Engineer: This site on the L,D-transpeptidase from Polynucleobacter mixes exposed hydrocarbon and aromatic side chains with polar loops. How can a helical minibinder cover the greasy patches while satisfying the polar groups beside them?

The target sequence: MALASITSAAHYLDNHIDLSRDARNLAAWVIDSANNQDLPFIIIDKKEAKVFIFRPNGTFLASSPALIGRKIGDDITPGVGQKRLAEISIEERTTPAGRYLAGLGTSIDKSELVWIDYESGVSIHPVTTSNPSERRLERLASSRISDRRITYGCVNVSNRFYKEAIHPTFENSSAIVYILPEVHSIKTVFGAEADSFSHHE

The 85-residue starting binder: SLEELVEKVIDELLFEYLKKQPKMPPNVFIMLQLADLIMDYLRDNYPPEDFKDEDELREKLNEIIDDIVEEHKESIEEIYKKFKK

Predicted complex (target, then binder):
Amino acid sequence: MALASITSAAHYLDNHIDLSRDARNLAAWVIDSANNQDLPFIIIDKKEAKVFIFRPNGTFLASSPALIGRKIGDDITPGVGQKRLAEISIEERTTPAGRYLAGLGTSIDKSELVWIDYESGVSIHPVTTSNPSERRLERLASSRISDRRITYGCVNVSNRFYKEAIHPTFENSSAIVYILPEVHSIKTVFGAEADSFSHHE
Amino acid sequence: SLEELVEKVIDELLFEYLKKQPKMPPNVFIMLQLADLIMDYLRDNYPPEDFKDEDELREKLNEIIDDIVEEHKESIEEIYKKFKK
């Protein structure tokens, strides 16, 4: 049964969406192990700067490019949240890898966002244009993955993708968010069973 | 650039303002959101190129920071409470 289930999830994923190897292997593991605990789940692929949304049963819902932390890295620097923004070095502007229970919340101006991790302040929200020198809309539309690395760690998506895919996913449910590592191994972040599933290169 | 200068000044002034508040310790998420609100307000009402010098910009930004933080005070405090859960 387990071998047939693993094959079935991998077969489904290969036939329905174009995932990177790491994202595909993680999704297959999540589906086959029910690690998402019957919640919708989201995979954030930092190497591709993309977000993928799946229904509780593992079927694909939607995907989009995203803006992510400026620096390649998987860890939150201790104490970074208490620094001046100007004192936060580029090396500290990472989107942390991990498994998070995420849910709807509100920003200071009462606009909606998704909290990934309250302690580190990481969220998913619609792209902001308050600082035009960052050119976030242009970056989000870019085919160059490196152009989509700009944030302090939060994940930005288009207003349309937020409204049409993110919001409905969270409207009546929490979701599990998996942020893939790009430096650490999958084993380090998600454990040995996830690593054995994704270890093939 | 002028935009980069404005960003740096907002960051500096906002951090010093929040340090003085008993229930609003500096926090990256709060500062990023407030900085966006302050930048939007400034751009909409006081184009940065219209300021004579940096001192005039700083005086206006201190007023804007005070007004925006006070306007959103309860929301900011509610978010901080969630950080402890």
């Amino acid at each position: 049964m387990a071998l047939a289930s693993i094959t079935s999830a991998a077969h489904y994923l290969d036939n329905h969406i174009d995932l990177s190897r790491d994202a595909r292997n993680l999704a297959a593991w999540v589906i086959d192990s029910a690690n998402n605990q019957d919640l919708p789940f989201i995979i954030i692929d930092k190497k591709e700067a993309k977000v993928f949304i799946f229904r509780p049963n593992g079927t694909f819902l939607a995907s989009s490019p995203a803006l992510i932390g400026r620096k390649i890295g998987d860890d939150i620097t201790p104490g970074v949240g208490q620094k001046r923004l100007a004192e936060i070095s580029i090396e500290e502007r990472t989107t942390p890898a991990g498994r998070y229970l995420a849910g709807l919340g509100t920003s200071i101006d009462k606009s909606e966002l998704v909290w990934i991790d309250y302690e580190s302040g990481v969220s998913i929200h619609p792209v902001t244009t308050s600082n035009p020198s960052e050119r976030r809309l242009e970056r989000l539309a870019s085919s160059r993955i490196s152009d989509r690395r700009i944030t302090y760690g939060c994940v930005n998506v288009s207003n349309r993708f937020y409204k049409e895919a993110i919001h409905p996913t969270f409207e009546n449910s929490s979701a599990i968010v998996y942020i893939l590592p790009e430096v650490h191994s999958i084993k380090t972040v998600f454990g040995a069973e996830a690593d054995s599933f994704s270890h093939h290169e | 650039s002028l935009e980069e200068l404005v960003e740096k000044v907002i960051d500096e002034l906002l951090f010093e303002y929040l340090k003085k508040q008993p229930k609003m310790p500096p926090n990256v998420f709060i500062m990023l959101q407030l900085a966006d609100l302050i930048m939007d307000y400034l751009r909409d009402n006081y184009p940065p190129e219209d300021f004579k010098d940096e001192d005039e910009l700083r005086e206006k930004l201190n007023e804007i920071i005070d007004d925006i933080v006070e306007e959103h005070k309860e929301s900011i405090e509610e978010i901080y409470k969630k950080f402890k859960k």

Analyst: That depends on each side chain's surroundings. Every structure and outcome here is computed, and no binding has been measured.

Engineer: Is predicted binding worse or better with the binder substitution Leu34Gln?

Analyst: Worse. Leu34, on helix 2, rests against target Ile108. The variant has no reliable pose, but an amide plausibly suits that hydrocarbon neighbour poorly.

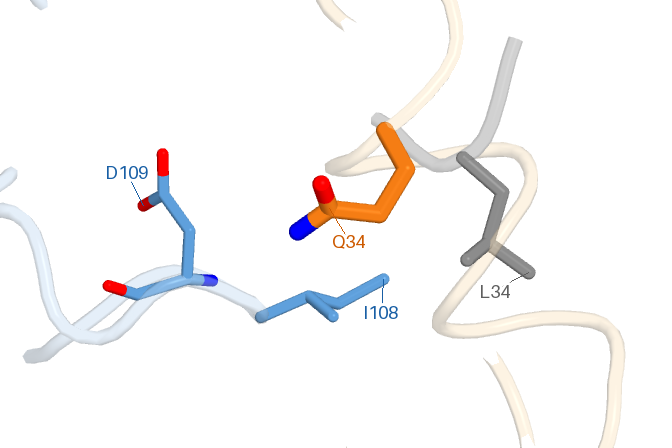
Leu34Gln overlaid on the earlier pose near target Ile108 and Asp109, with the old side chain gray, the new orange and target residues blue. The close-ups each come from a single predicted structure, whose polar contacts are dashed; the text goes by what most predictions agree on, which may be fewer bonds.

Engineer: Tell me whether Phe29Tyr/Gln33Met gains or loses predicted affinity.

Analyst: Neither, so the start remains the running best. On helix 2, residue 29 trades target Leu113 and Trp115 for Ser120 and Gly121, hydrogen-bonding to the Ser120 backbone. Residue 33 loses hydrogen bonds to target Ser107 and Ile108 but reaches Trp115. Gains and losses may cancel.

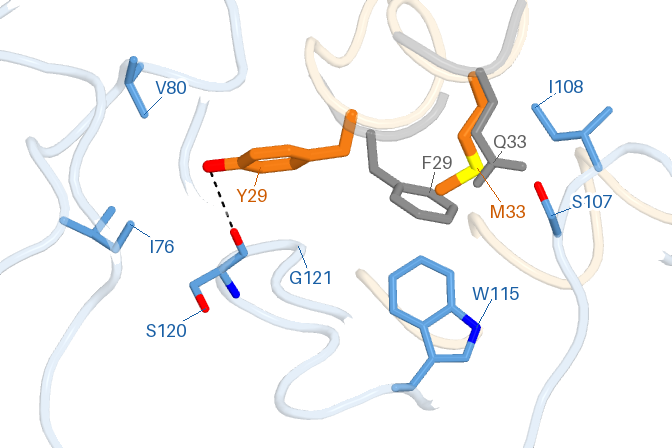
Phe29Tyr/Gln33Met near target Ser107, Ile108, Trp115 and Ser120.

Engineer: Does Glu7Asp leave modelled binding intact?

Analyst: Yes, essentially untouched, and it is not kept. Glu7, on helix 1, hydrogen-bonds to target Asn131. The variant's pose is uncertain, so the bond's fate with a shorter acid is unknown.

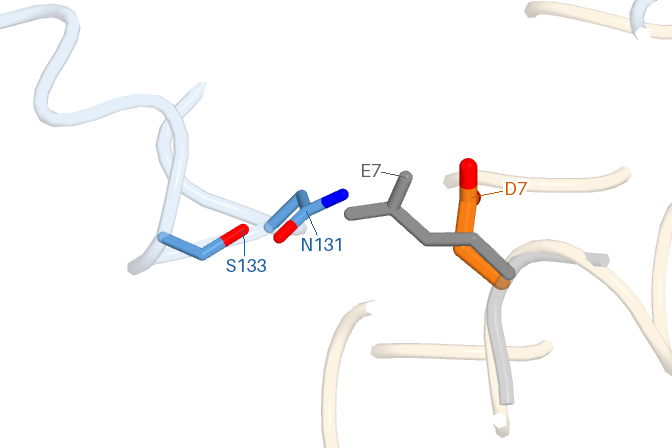
Glu7Asp near target Asn131 and Ser133.

Engineer: Claim: Asp11Tyr/Leu32Ile/Asp36Ser and the running best are predicted to bind about equally. True or false?

Analyst: False; the variant fares worse. Asp11 makes a salt bridge with target Arg84 and hydrogen bonds to the Leu85 and Ala86 backbone. Leu32 touches target Leu85 and Tyr152, and Asp36 meets target Ser130. Losing Asp11's charge could be costly, but the substitutions come together and no dependable pose emerges.

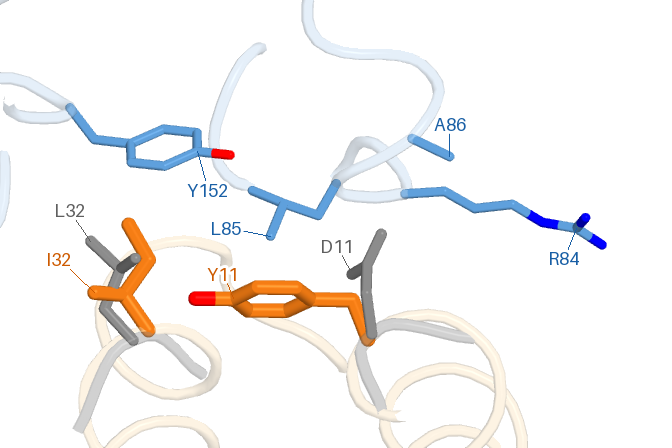
Asp11Tyr and Leu32Ile near target Arg84, Leu85, Ala86 and Tyr152.

Engineer: What's the predicted binding verdict on Phe83Trp?

Analyst: Unfavorable: weaker binding. Phe83, on helix 3, lies against target Trp115 and Tyr118. The larger indole may crowd them, though the variant cannot be placed confidently.

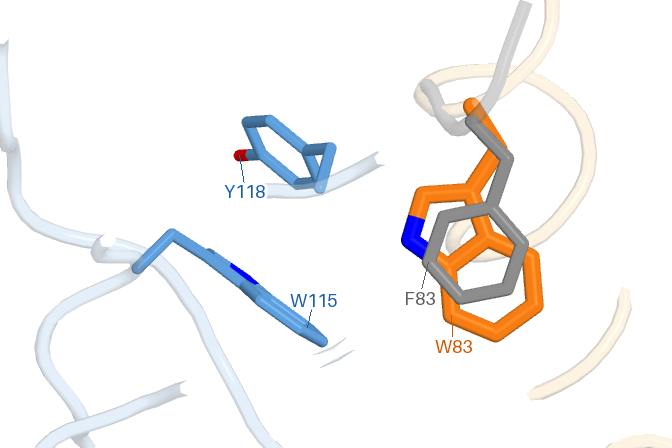
Phe83Trp beside target Trp115 and Tyr118.

Engineer: Is computed binding worse or better with Glu3Tyr?

Analyst: Much better, making this the running best. Glu3, on helix 1, hydrogen-bonds to the backbone of target Ser133, whereas tyrosine lies against Pro132. Aromatic rings pair well with proline, which may explain the gain. Binder Arg43 also adds a hydrogen bond to the target Thr129 backbone, while binder Gln33 loses one to Ser107.

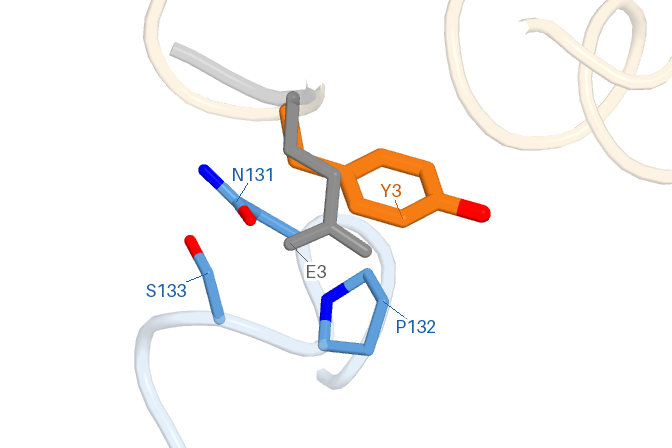
Glu3Tyr near target Asn131, Pro132 and Ser133.

Engineer: Does Leu32Ile alone gain or lose predicted affinity?

Analyst: It loses affinity. Both isomers reach target Leu85 and Tyr152 from helix 2, so the contacts don't explain it. Branching nearer the backbone may spoil the fit.

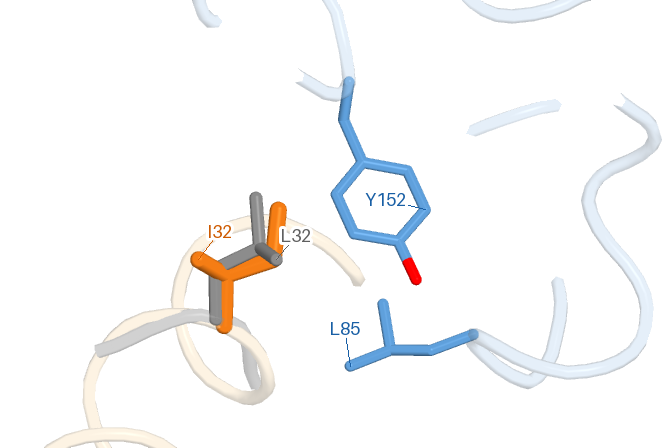
Leu32Ile beside target Leu85 and Tyr152.

Engineer: Does Ile30Met leave predicted binding intact?

Analyst: No, it impairs binding. Either helix 2 residue touches target Ile108, and binder Gln33 even regains its bond to Ser107. The contacts offer no clear cause.

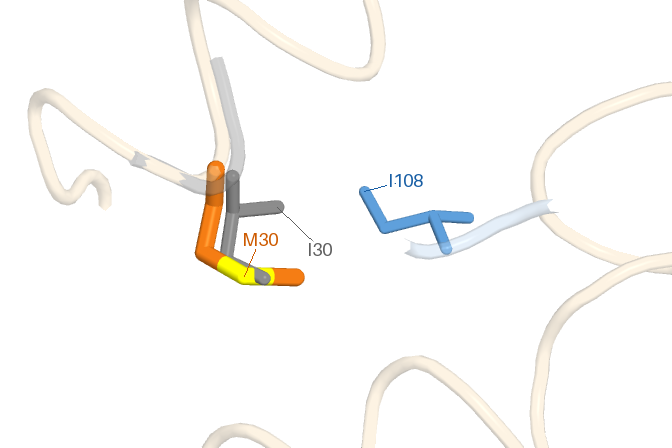
Ile30Met beside target Ile108.

Engineer: Claim: Phe83Met and the running best bind about equally in the model. True or false?

Analyst: False; the variant binds better and is carried forward. Methionine keeps target Trp115 and Tyr118 as partners, although binder Phe29 leaves Leu113. Given the tryptophan result, a slim, flexible chain seems to settle against these rings better than a bulky one.

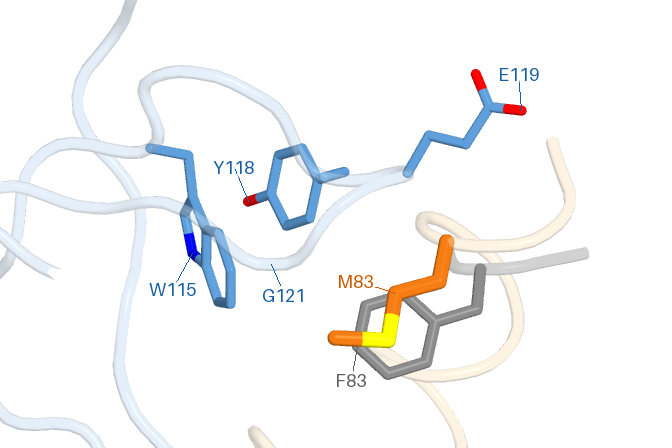
Phe83Met near target Trp115 and Tyr118.

Engineer: What's the computed verdict on Glu4Asp/Val28Ser/Met31Leu?

Analyst: Favorable: stronger binding, and all three are kept. Glu4 only grazes target Ser133, whereas Asp4 hydrogen-bonds to it and Asn131; binder Ser1 now bonds to Ser133 too. Residue 28 retains its backbone bond with target Gly81 but leaves Leu85 and Ile88, while residue 31 stays on Leu85. The new polar contacts may help, but no substitution can be credited alone.

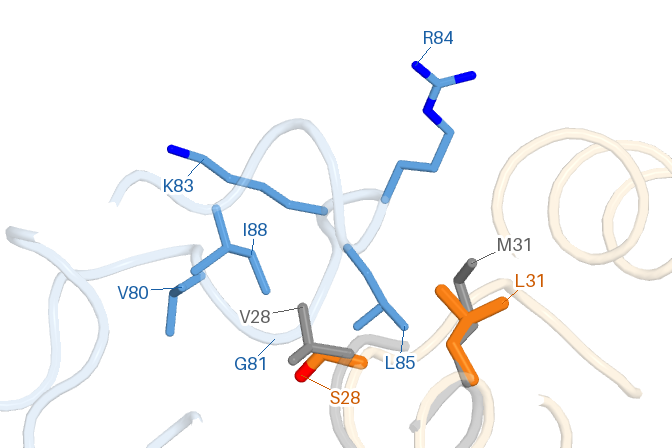
Val28Ser and Met31Leu near target Gly81, Leu85 and Ile88.

Engineer: Is expected binding worse or better with Leu32Phe?

Analyst: Worse. The ring still meets target Leu85 and Tyr152, but binder Asp40 and His72 lose hydrogen bonds to Ser130 and Ile108 respectively, and binder Asp36 bonds differently to Ser130. With isoleucine also worse, this spot appears to prefer leucine's shape.

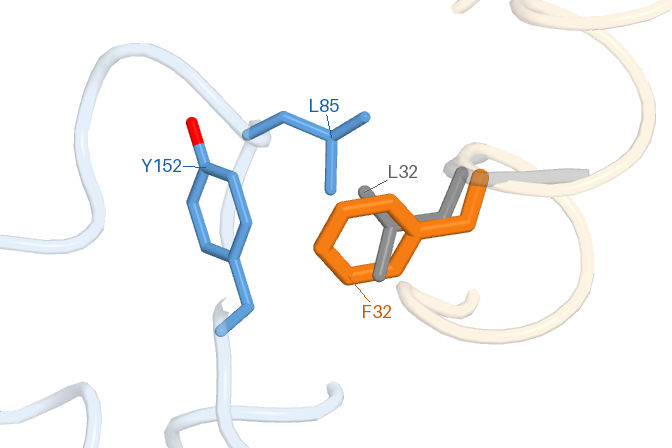
Leu32Phe beside target Leu85 and Tyr152.

Engineer: Tell me whether Lys73Arg/Ile76Tyr gains or loses modelled affinity.

Analyst: It gains, becoming the running best. On helix 3, residue 73 has no lasting target contact either way, and Tyr76 takes over isoleucine's contact with target Ile108. Elsewhere, binder Ser28 adds hydrogen bonds to the target Val80 and Gly81 backbone, and binder Phe29 shifts from Trp115 to Val80, while binder Glu7 and Ile30 lose contacts. The pair may reseat the binder, but their shares are unresolved.

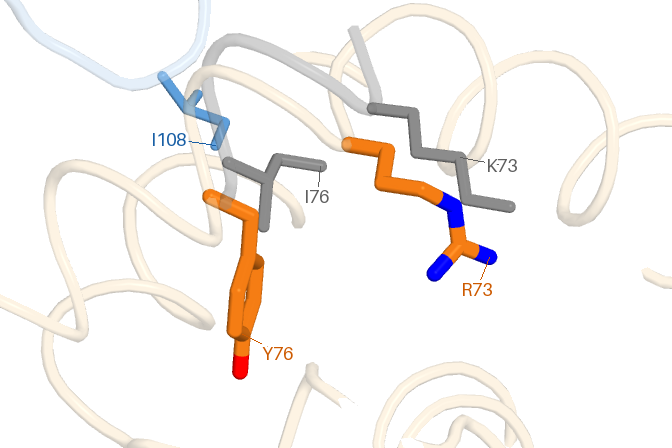
Lys73Arg/Ile76Tyr with target Ile108.

Engineer: Does His72Thr leave computed binding intact?

Analyst: Yes, about unchanged, so histidine stays. From helix 3, it touches target Ile108 and Asp109; threonine reaches only Ile108. Binder Ser75 loses hydrogen bonds to the target backbone, perhaps offset by new ones from binder Glu7 and Glu78 to Asn131 and Thr106 respectively.

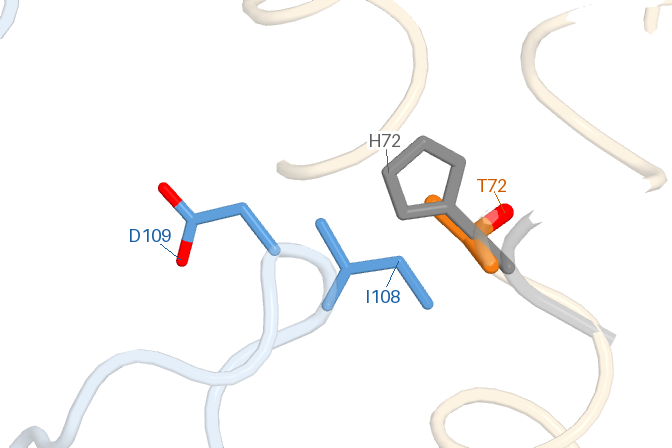
His72Thr near target Ile108 and Asp109.

Engineer: Claim: Lys85Gln and the running best have similar predicted affinity. True or false?

Analyst: True, and it is not adopted. The binder's terminal lysine only brushes target Glu119, and glutamine finds no steady partner, so that charge probably contributes little.

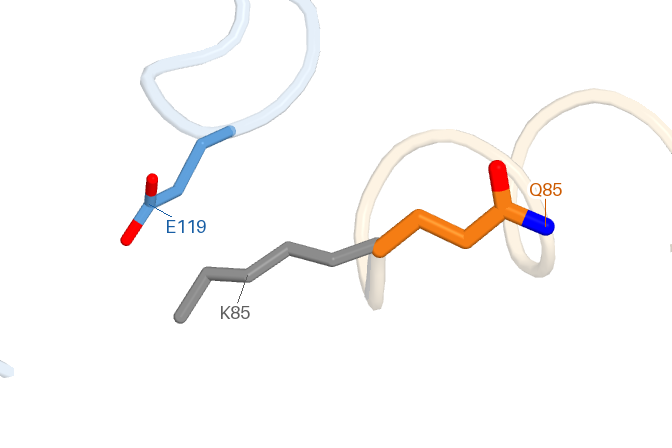
Lys85Gln near target Glu119.

Engineer: What's the predicted verdict on Ser28Tyr/Gln33Ile?

Analyst: Unfavorable: much weaker binding. Tyr28 reaches target Ile88 and the Ser120 backbone but forfeits serine's side-chain bonds to Val80 and Gly81. Ile33 loses glutamine's contact with target Ser107 and its bond to the Ile108 backbone. Binder Phe29 also moves off Val80, Gly81 and Ser120 toward Trp115 and Cys154. Bulk at 28 may displace it, though either substitution could be responsible.

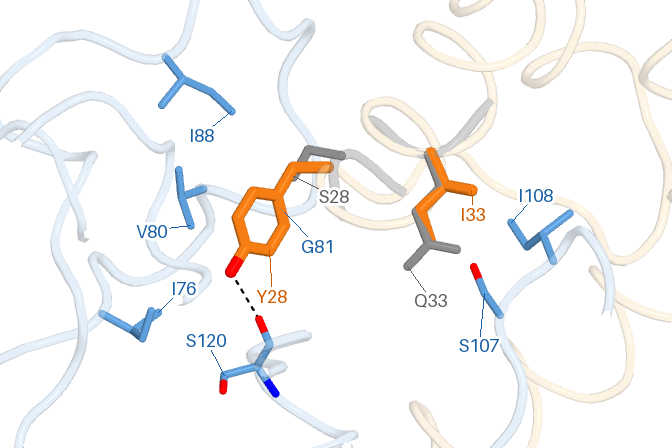
Ser28Tyr/Gln33Ile near target Val80, Gly81, Ser107, Ile108 and Ser120.

Engineer: Which design comes out best overall?

Analyst: The one carrying Glu3Tyr/Glu4Asp/Val28Ser/Met31Leu/Lys73Arg/Ile76Tyr/Phe83Met. It is predicted to bind far better than the start, with a confidently modelled interface.

Its sequence: SLYDLVEKVIDELLFEYLKKQPKMPPNSFILLQLADLIMDYLRDNYPPEDFKDEDELREKLNEIIDDIVEEHRESYEEIYKKMKK

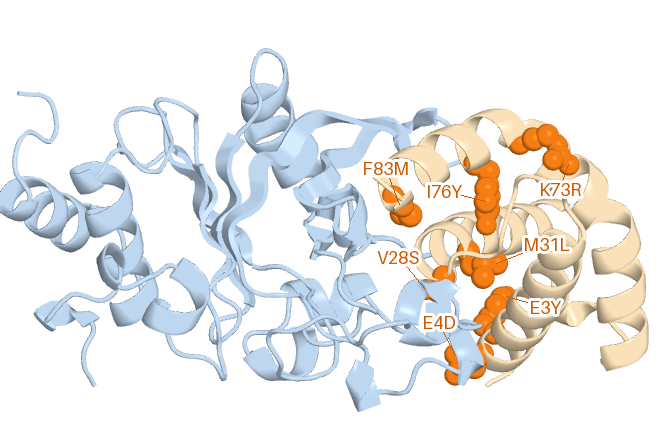
The final complex, with the target pale blue, the binder pale orange and side chains that differ from the start as orange spheres.

Engineer: What does this target want from a binder?

Analyst: The predictions favor well-fitted hydrophobic side chains: binder Tyr3 on target Pro132, Leu32 against Leu85 and Tyr152, and Met83 against Trp115 and Tyr118. Around target Ile108, they favor keeping binder Leu34, with Tyr76 and Ile79 adding cover.

Polar binder residues hold the surrounding surface: Asp4 at target Asn131 and Ser133, Asp11 at Arg84, Ser28 at the Val80 and Gly81 backbone, Gln33 at the Ile108 backbone, and Asp36, Asp40 and Arg43 around Ser130. None of these assignments is tested singly. Binder positions 7, 72 and 85 tolerate the replacements tried.

The predictions disfavor glutamine at 34, methionine at 30, isoleucine or phenylalanine at 32, tryptophan at 83, and especially Tyr28 combined with Ile33.